Designing a nanobody against UPF0102 protein MYXO_02894

The site on UPF0102 protein MYXO_02894, from Myxococcia, posed a mixed chemical problem. Small nonpolar side chains lay among arginines on a helix, beside strands and loops, so a binder had to cover greasy surface while accommodating charge. The structures and binding outcomes described here were all computed by structure prediction, and none was measured.

The target, possibly one domain of the protein: MTIEPQDRRRALGAAGEACAASHLESQGYRVLARNVRAGGVEIDLIVERAGLVVFVEVKTRSGRGFGLAHEAVDARKRARLVRGAAAWLASQSRPARRVRFDVISCERAAGGGFHLQHLEAAFDAGG

The starting nanobody, numbered sequentially along its chain: DVQLVESGGGLVQPGGSLRLSCAASESISSNAMLAWYRQGPGEQRELVAVIFKGVPPDYADSVKGRFTISRDNAKNMVYLLMSNLRPEDTAVYYCNRLIGSPWGQGTQVTVSS

Here is the predicted structure of the unmutated complex.
Amino acid sequence: MTIEPQDRRRALGAAGEACAASHLESQGYRVLARNVRAGGVEIDLIVERAGLVVFVEVKTRSGRGFGLAHEAVDARKRARLVRGAAAWLASQSRPARRVRFDVISCERAAGGGFHLQHLEAAFDAGG
Amino acid sequence: DVQLVESGGGLVQPGGSLRLSCAASESISSNAMLAWYRQGPGEQRELVAVIFKGVPPDYADSVKGRFTISRDNAKNMVYLLMSNLRPEDTAVYYCNRLIGSPWGQGTQVTVSS
Repeated sequence: MTIEPQDRRRALGAAGEACAASHLESQGYRVLARNVRAGGVEIDLIVERAGLVVFVEVKTRSGRGFGLAHEAVDARKRARLVRGAAAWLASQSRPARRVRFDVISCERAAGGGFHLQHLEAAFDAGG
Repeated sequence: DVQLVESGGGLVQPGGSLRLSCAASESISSNAMLAWYRQGPGEQRELVAVIFKGVPPDYADSVKGRFTISRDNAKNMVYLLMSNLRPEDTAVYYCNRLIGSPWGQGTQVTVSS
């Protein structure tokens, strides 16, 4: 049962993204896309509910160590995600009515699942 | 729906400059994402520049260092200052926001020797 470290990170990331997608679906969102590239930017998840399109950054870590949802996403990474969102939306046949940018952190729990923190409107500086 | 109207396009020689303007029919939230796009003949519309509160403006690689996006919230205006224009910048330019706005007619920029 030996998995190369690189393969373990990919499996952990994929599991975290699947966990985030399931969480969002349980909240009534529909997944529009996963791991999509737009505007030269990779977007982890794009989901929709009642005309609200949400661009989601998923952070996954094994073990305790970080409150990932509360860590600042640096301004450069935020700008890139916004660019990706603008490019993706321009390619869609129907416009979004509202948009939001979220962060979901998935931290592997001792029992084998994930502790999930969902920060809605993570890029909104409160205007 | 908030309507967005582009203007300022024209014919310019390579190396020249233009300032495009985008007027909104009503106030736009300071938190709204605003962007310029362009579409060349037979091509898909591509993002050129984006401005969003709380982050630095960002640009397509093909225009970095030559184009500057800005906004004037008091006037409900978005601008694209284009410098050192090249023939490949020839396109119809559109501004838009992420919510509720149909695409406008755009403004034609033609860079020709």

At the start, the binder's M33, Y37, L47, V50, D58 and W103 lay along the target helix from V82 to A90, and its L98 and I99, in CDR3, reached toward the target's R97 to V99. Every edit was made to the binder.

In trial 1, M33Y in CDR1 was predicted to make the binder less potent than the running best. Methionine had rested against the target's V82 and A86, whereas tyrosine kept only V82. A rigid ring may have fitted this helix surface less well.

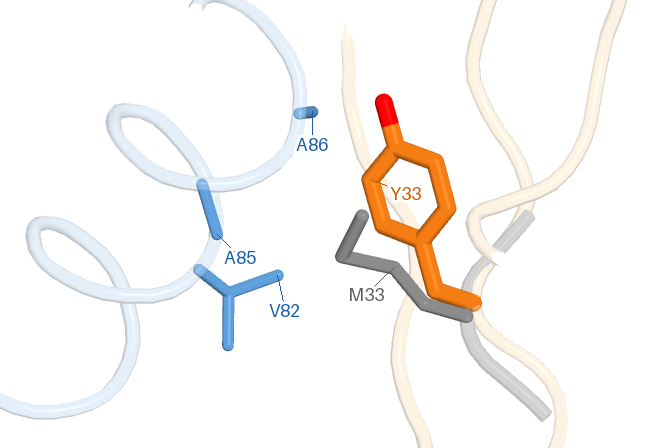
M33Y beside the target's V82, A85 and A86, with the old side chain gray, the new one orange and target residues blue. The close-ups each come from a single predicted structure, whose polar contacts are dashed; only those that persist from model to model count as bonds in the text.

In trial 2, V50Y+G54S+G100P was detrimental to predicted binding. In CDR2, the tyrosine kept valine's contact with the target's R83 and hydrogen-bonded to the backbone of A79, while the serine remained peripheral. The CDR3 proline reached the target's L89. However, the binder's D58 stopped nestling against R83, which may have outweighed the gains.

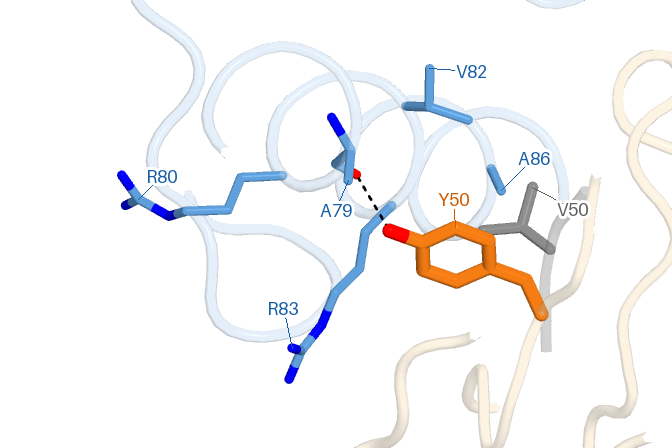
V50Y with the target's A79, V82 and R83.

In trial 3, L98M left predicted affinity essentially unaltered. Leucine had touched the target's L89 and V99, and methionine touched A85, A86 and L89. This looked like an even exchange of nonpolar contacts, and leucine stayed.

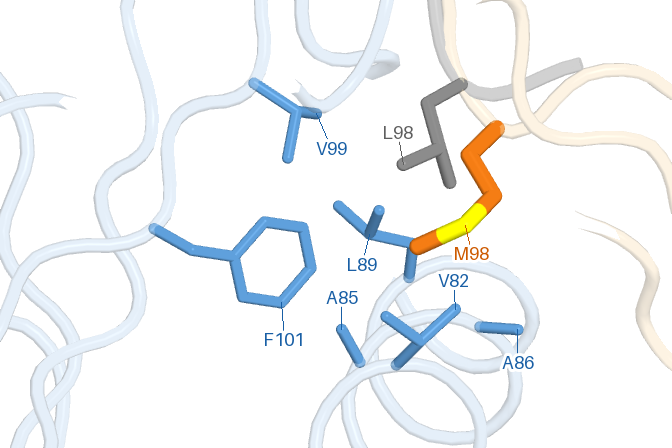
L98M among the target's A85, A86, L89 and V99.

In trial 4, the K53Y+G54Y+V55W variant was expected to associate far less readily than the running best. Of these CDR2 residues, only V55 had made firm contact, with the target's R78 and A79. The variant could not be placed reliably, so crowding by the aromatic rings was only a guess.

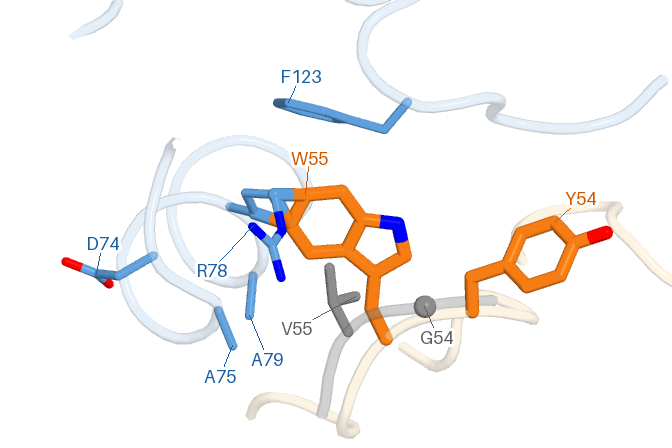
V55W and G54Y near the target's R78, A79 and F123.

In trial 5, F52W+L98F+G100W made the modelled binder far less potent. The binder's F52 had covered the target's V82 and F101, and L98 had covered L89 and V99. Enlarging both, along with the peripheral G100, may have overfilled the interface, but no trustworthy arrangement emerged to show it.

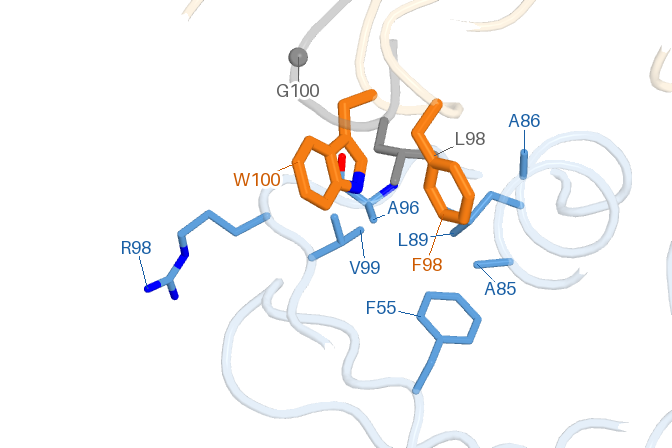
L98F and G100W, laid onto the earlier design's pose, near the target's L89, A96 and V99.

In trial 6, D58L+L98S+I99L was strongly detrimental to predicted binding. It removed the CDR2 aspartate's salt bridge to the target's R83, put a polar serine where leucine had met nonpolar surface, and reshaped the residue lying against the target's R97 and R98. The docking became uncertain, and the blame could not be divided.

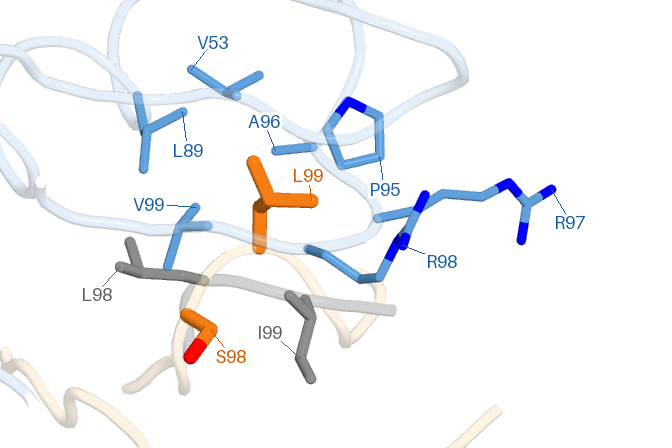
I99L and L98S, laid onto the earlier design's pose, near the target's L89, R97 and R98.

In trial 7, D58N compromised predicted affinity and left no dependable model of the complex. Asparagine is nearly the size of aspartate but uncharged, so this single edit suggested that the charge facing the target's R83 mattered.

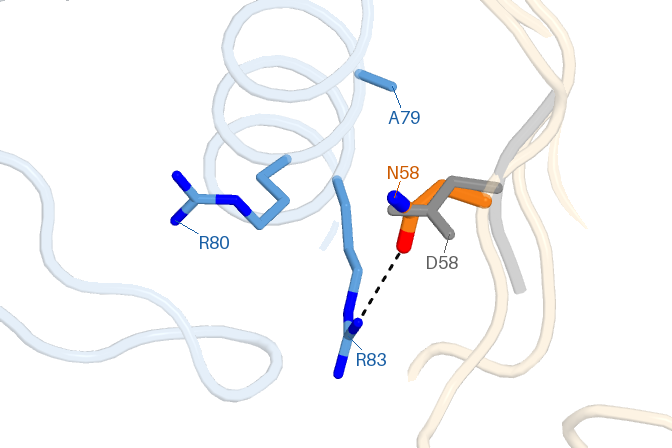
D58N with the target's A79, R80 and R83.

In trial 8, the F52L+V55M+I99D variant was predicted to associate much less readily. The original side chains had met the target at V82 and F101, at R78 and A79, and at R97 and R98, respectively. The variant's position was too uncertain for contacts to explain the loss.

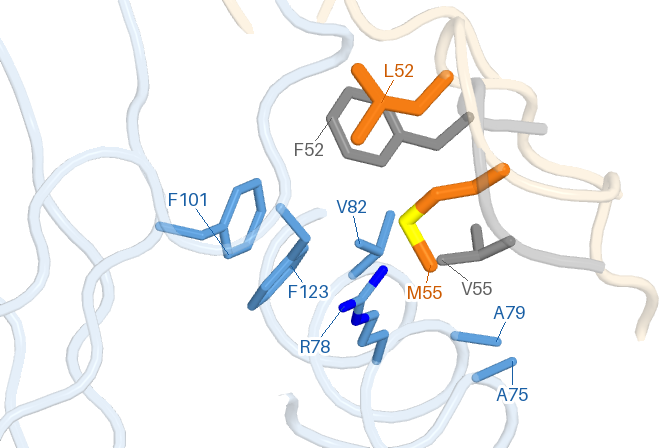
V55M and F52L near the target's R78, V82 and F101.

In trial 9, P56G+Y59L+L98W lowered the binder's expected potency. In CDR2, glycine gave up proline's contact with the target's A75, and leucine, like tyrosine, only grazed R83. Tryptophan lost leucine's snug fit against the target's L89 and V99. The binder's M33 reached F101 and its D61 paired with R83, apparently without making up the difference.

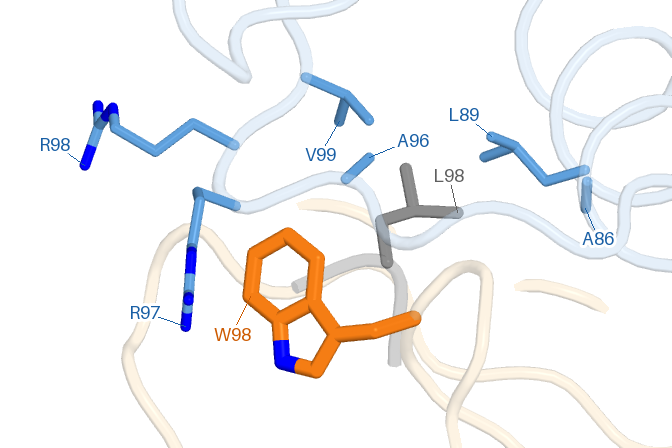
L98W with the target's L89, A96, R97 and V99.

In trial 10, K53L+I99N was detrimental in the model. Position 53 stayed clear of the target, and asparagine merely brushed the target's R97 and R98, where isoleucine had sat closely. The binder's M33 gained F101, but its W103 left A90. Looser packing was a plausible cause.

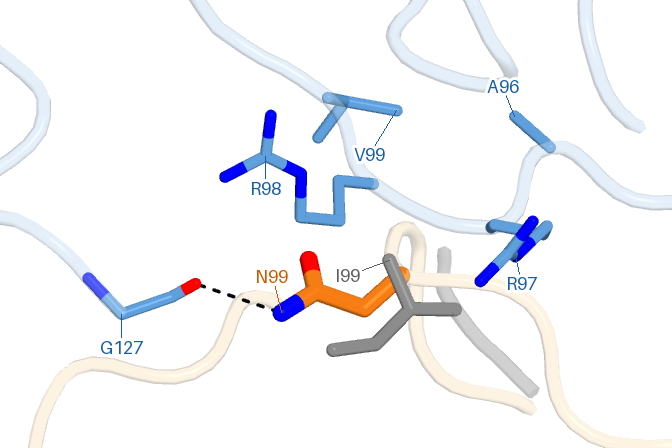
I99N with the target's R97, R98 and G127.

In trial 11, F52L+K53R+I99D left computed affinity about the same. Leucine kept the target's V82 and traded F101 for D124 and A125, while arginine formed a salt bridge with D124 that lysine had not. Aspartate made little contact despite the nearby target arginines. The binder's G100 gained a backbone hydrogen bond to A96, but M33 and W103 lost contacts on the helix. The much better showing than in trial 8 could have reflected gaining arginine, keeping V55, or both. The starting design remained the running best.

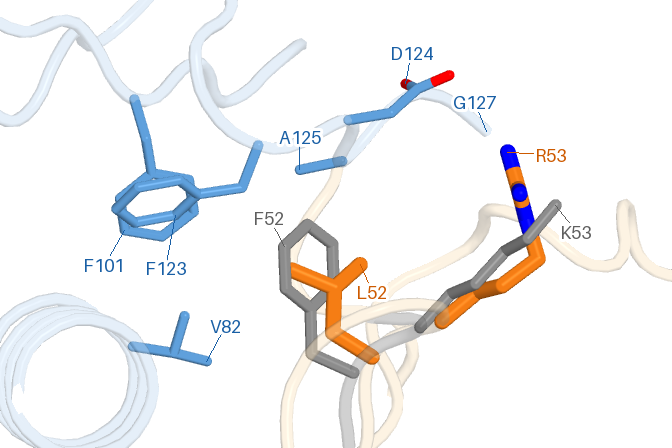
F52L and K53R with the target's V82, F101, D124 and A125.

In trial 12, the Y59W variant was predicted to associate more readily, and it became the running best. Tyrosine had only skimmed the target's R83, whereas the tryptophan's backbone hydrogen-bonded to it. In the binder's framework, D61 gained a salt bridge to R83, and K64 no longer held a like charge nearby. The benefit therefore seemed indirect, arising from a better arrangement around the arginine.

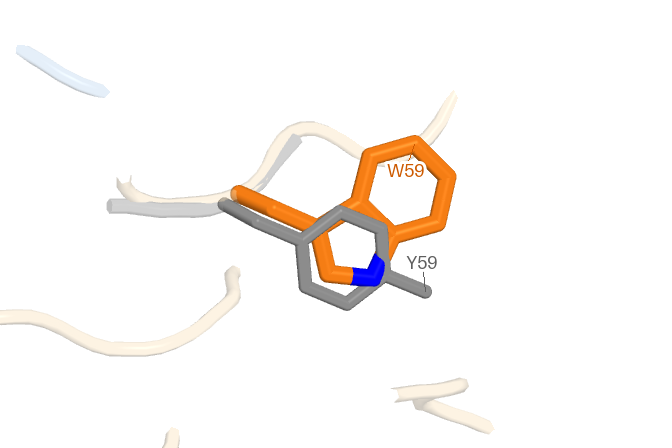
Y59W, with no target residue close enough to be drawn.

In trial 13, A35E+D58Y left the binder far less potent by prediction. It put a charge in CDR1 near the target's nonpolar A86 and removed the aspartate that paired with R83. Either could have hurt, and the complex was too uncertain to say which.

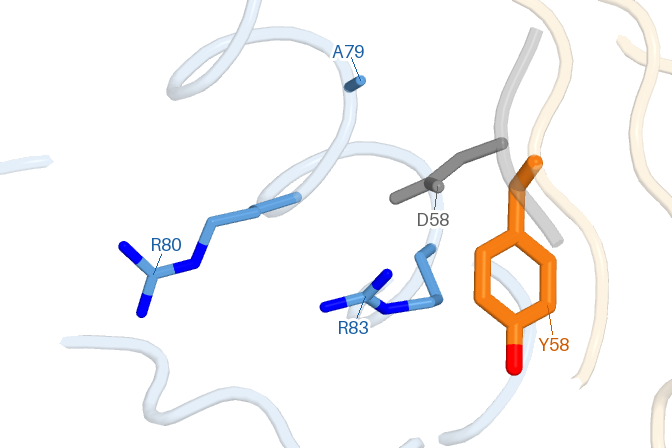
D58Y with the target's A79, R80 and R83.

In trial 14, D58L alone was severely detrimental to modelled binding, with no credible placement of the binder. Aspartate had both touched the target's A79 and R83 and offset the arginine's charge. Leucine could offer only nonpolar contact, and the binder's D61 was apparently no substitute.

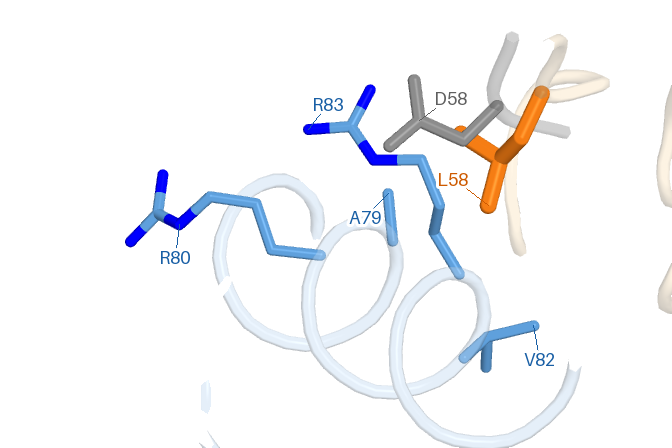
D58L with the target's A79, V82 and R83.

In trial 15, M33I+K53R improved predicted affinity, and both edits were carried forward. Position 33 shifted from the target's helical V82 and A86 to its strand residues V99 and F101, a nonpolar surface suited to isoleucine. Lysine had only brushed the target's F123, while arginine bridged to D124, as in trial 11. Neither edit was tested alone, so the credit belonged to the pair.

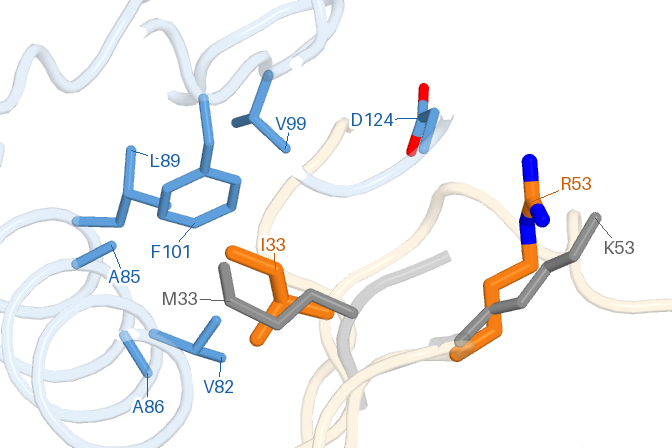
M33I and K53R with the target's V99, F101 and D124.

In trial 16, the F52G+L98V+I99V variant was expected to associate more readily and became the running best. Glycine surrendered phenylalanine's contacts with the target's V82 and F101, and valine at 98 kept A86 but lost L89 and A90. Valine at 99 stayed against the target's A96 and R98 and added a backbone hydrogen bond to A96. The binder's N31 also bonded backbone to backbone with G127, and its I33 left the target's V99 and gained A125 and G126. Together, the smaller side chains may have let the target's C-terminal loop approach more closely.

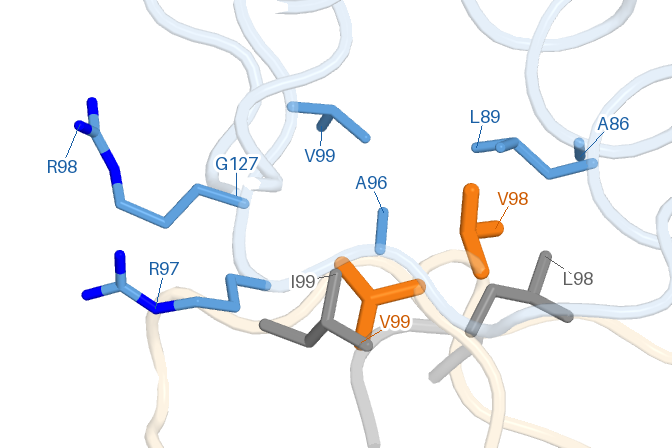
I99V and L98V with the target's A86, A96, R98 and G127.

In trial 17, V55I reduced the binder's predicted potency, and valine was retained. Valine had touched the target's R78, F123 and A125, whereas isoleucine touched V82 and F123. The binder's I33 and V99 gained nonpolar contacts, but R53 lost its backbone hydrogen bond to A125 and I33 lost G127. The extra carbon may have disturbed the fit of the target's loop.

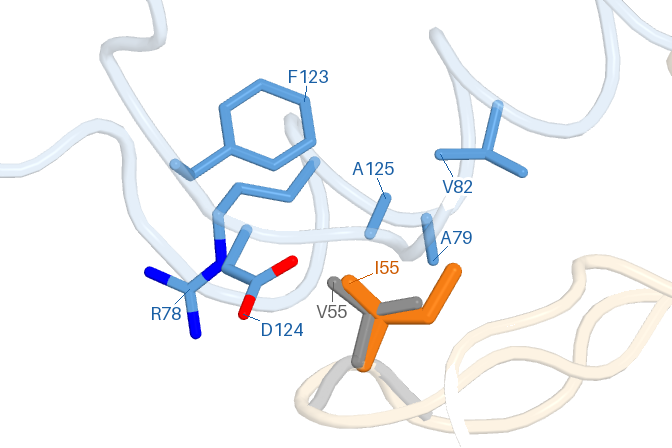
V55I with the target's R78, V82, F123 and A125.

The overall best design came from trial 16 and carried M33I+F52G+K53R+Y59W+L98V+I99V. Its interface was modelled with confidence, and its predicted binding was far better than at the start.

The final sequence: DVQLVESGGGLVQPGGSLRLSCAASESISSNAILAWYRQGPGEQRELVAVIGRGVPPDWADSVKGRFTISRDNAKNMVYLLMSNLRPEDTAVYYCNRVVGSPWGQGTQVTVSS

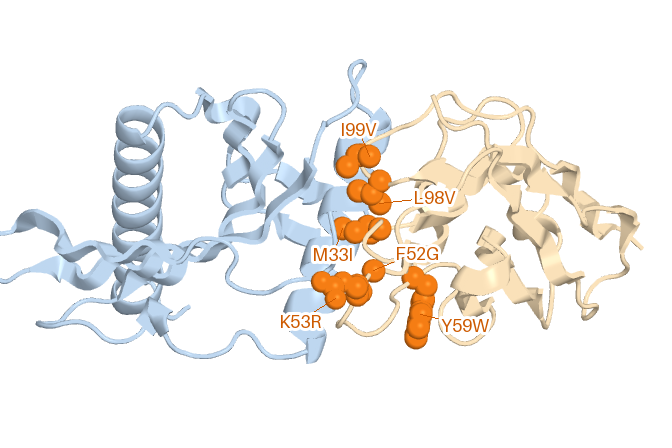
The whole final complex, with the target pale blue, the binder pale orange and side chains that differ from the start as orange spheres.

On this target, the predictions favored acidic partners for R83, supplied by the binder's D58 and D61 and supported by the backbone of W59. They favored arginine at binder position 53, opposite the target's D124. The target helix was covered by the binder's nonpolar L47, V50, P56, V98 and W103, with Y37 hydrogen-bonding to the backbone of A86, although most of these were never varied alone. Compact residues at binder positions 33, 52, 55, 98 and 99 accompanied backbone hydrogen bonds to the target's A96, A125 and G127.

The predictions argued most clearly against removing the binder's charge at 58, and also against tyrosine at 33 or isoleucine at 55. Combinations that added aromatic bulk at 50, 52 to 55, 98 or 100 also fared poorly, though no single edit could be blamed. Overall, the models favored matched charges and side chains small enough to let the backbones meet.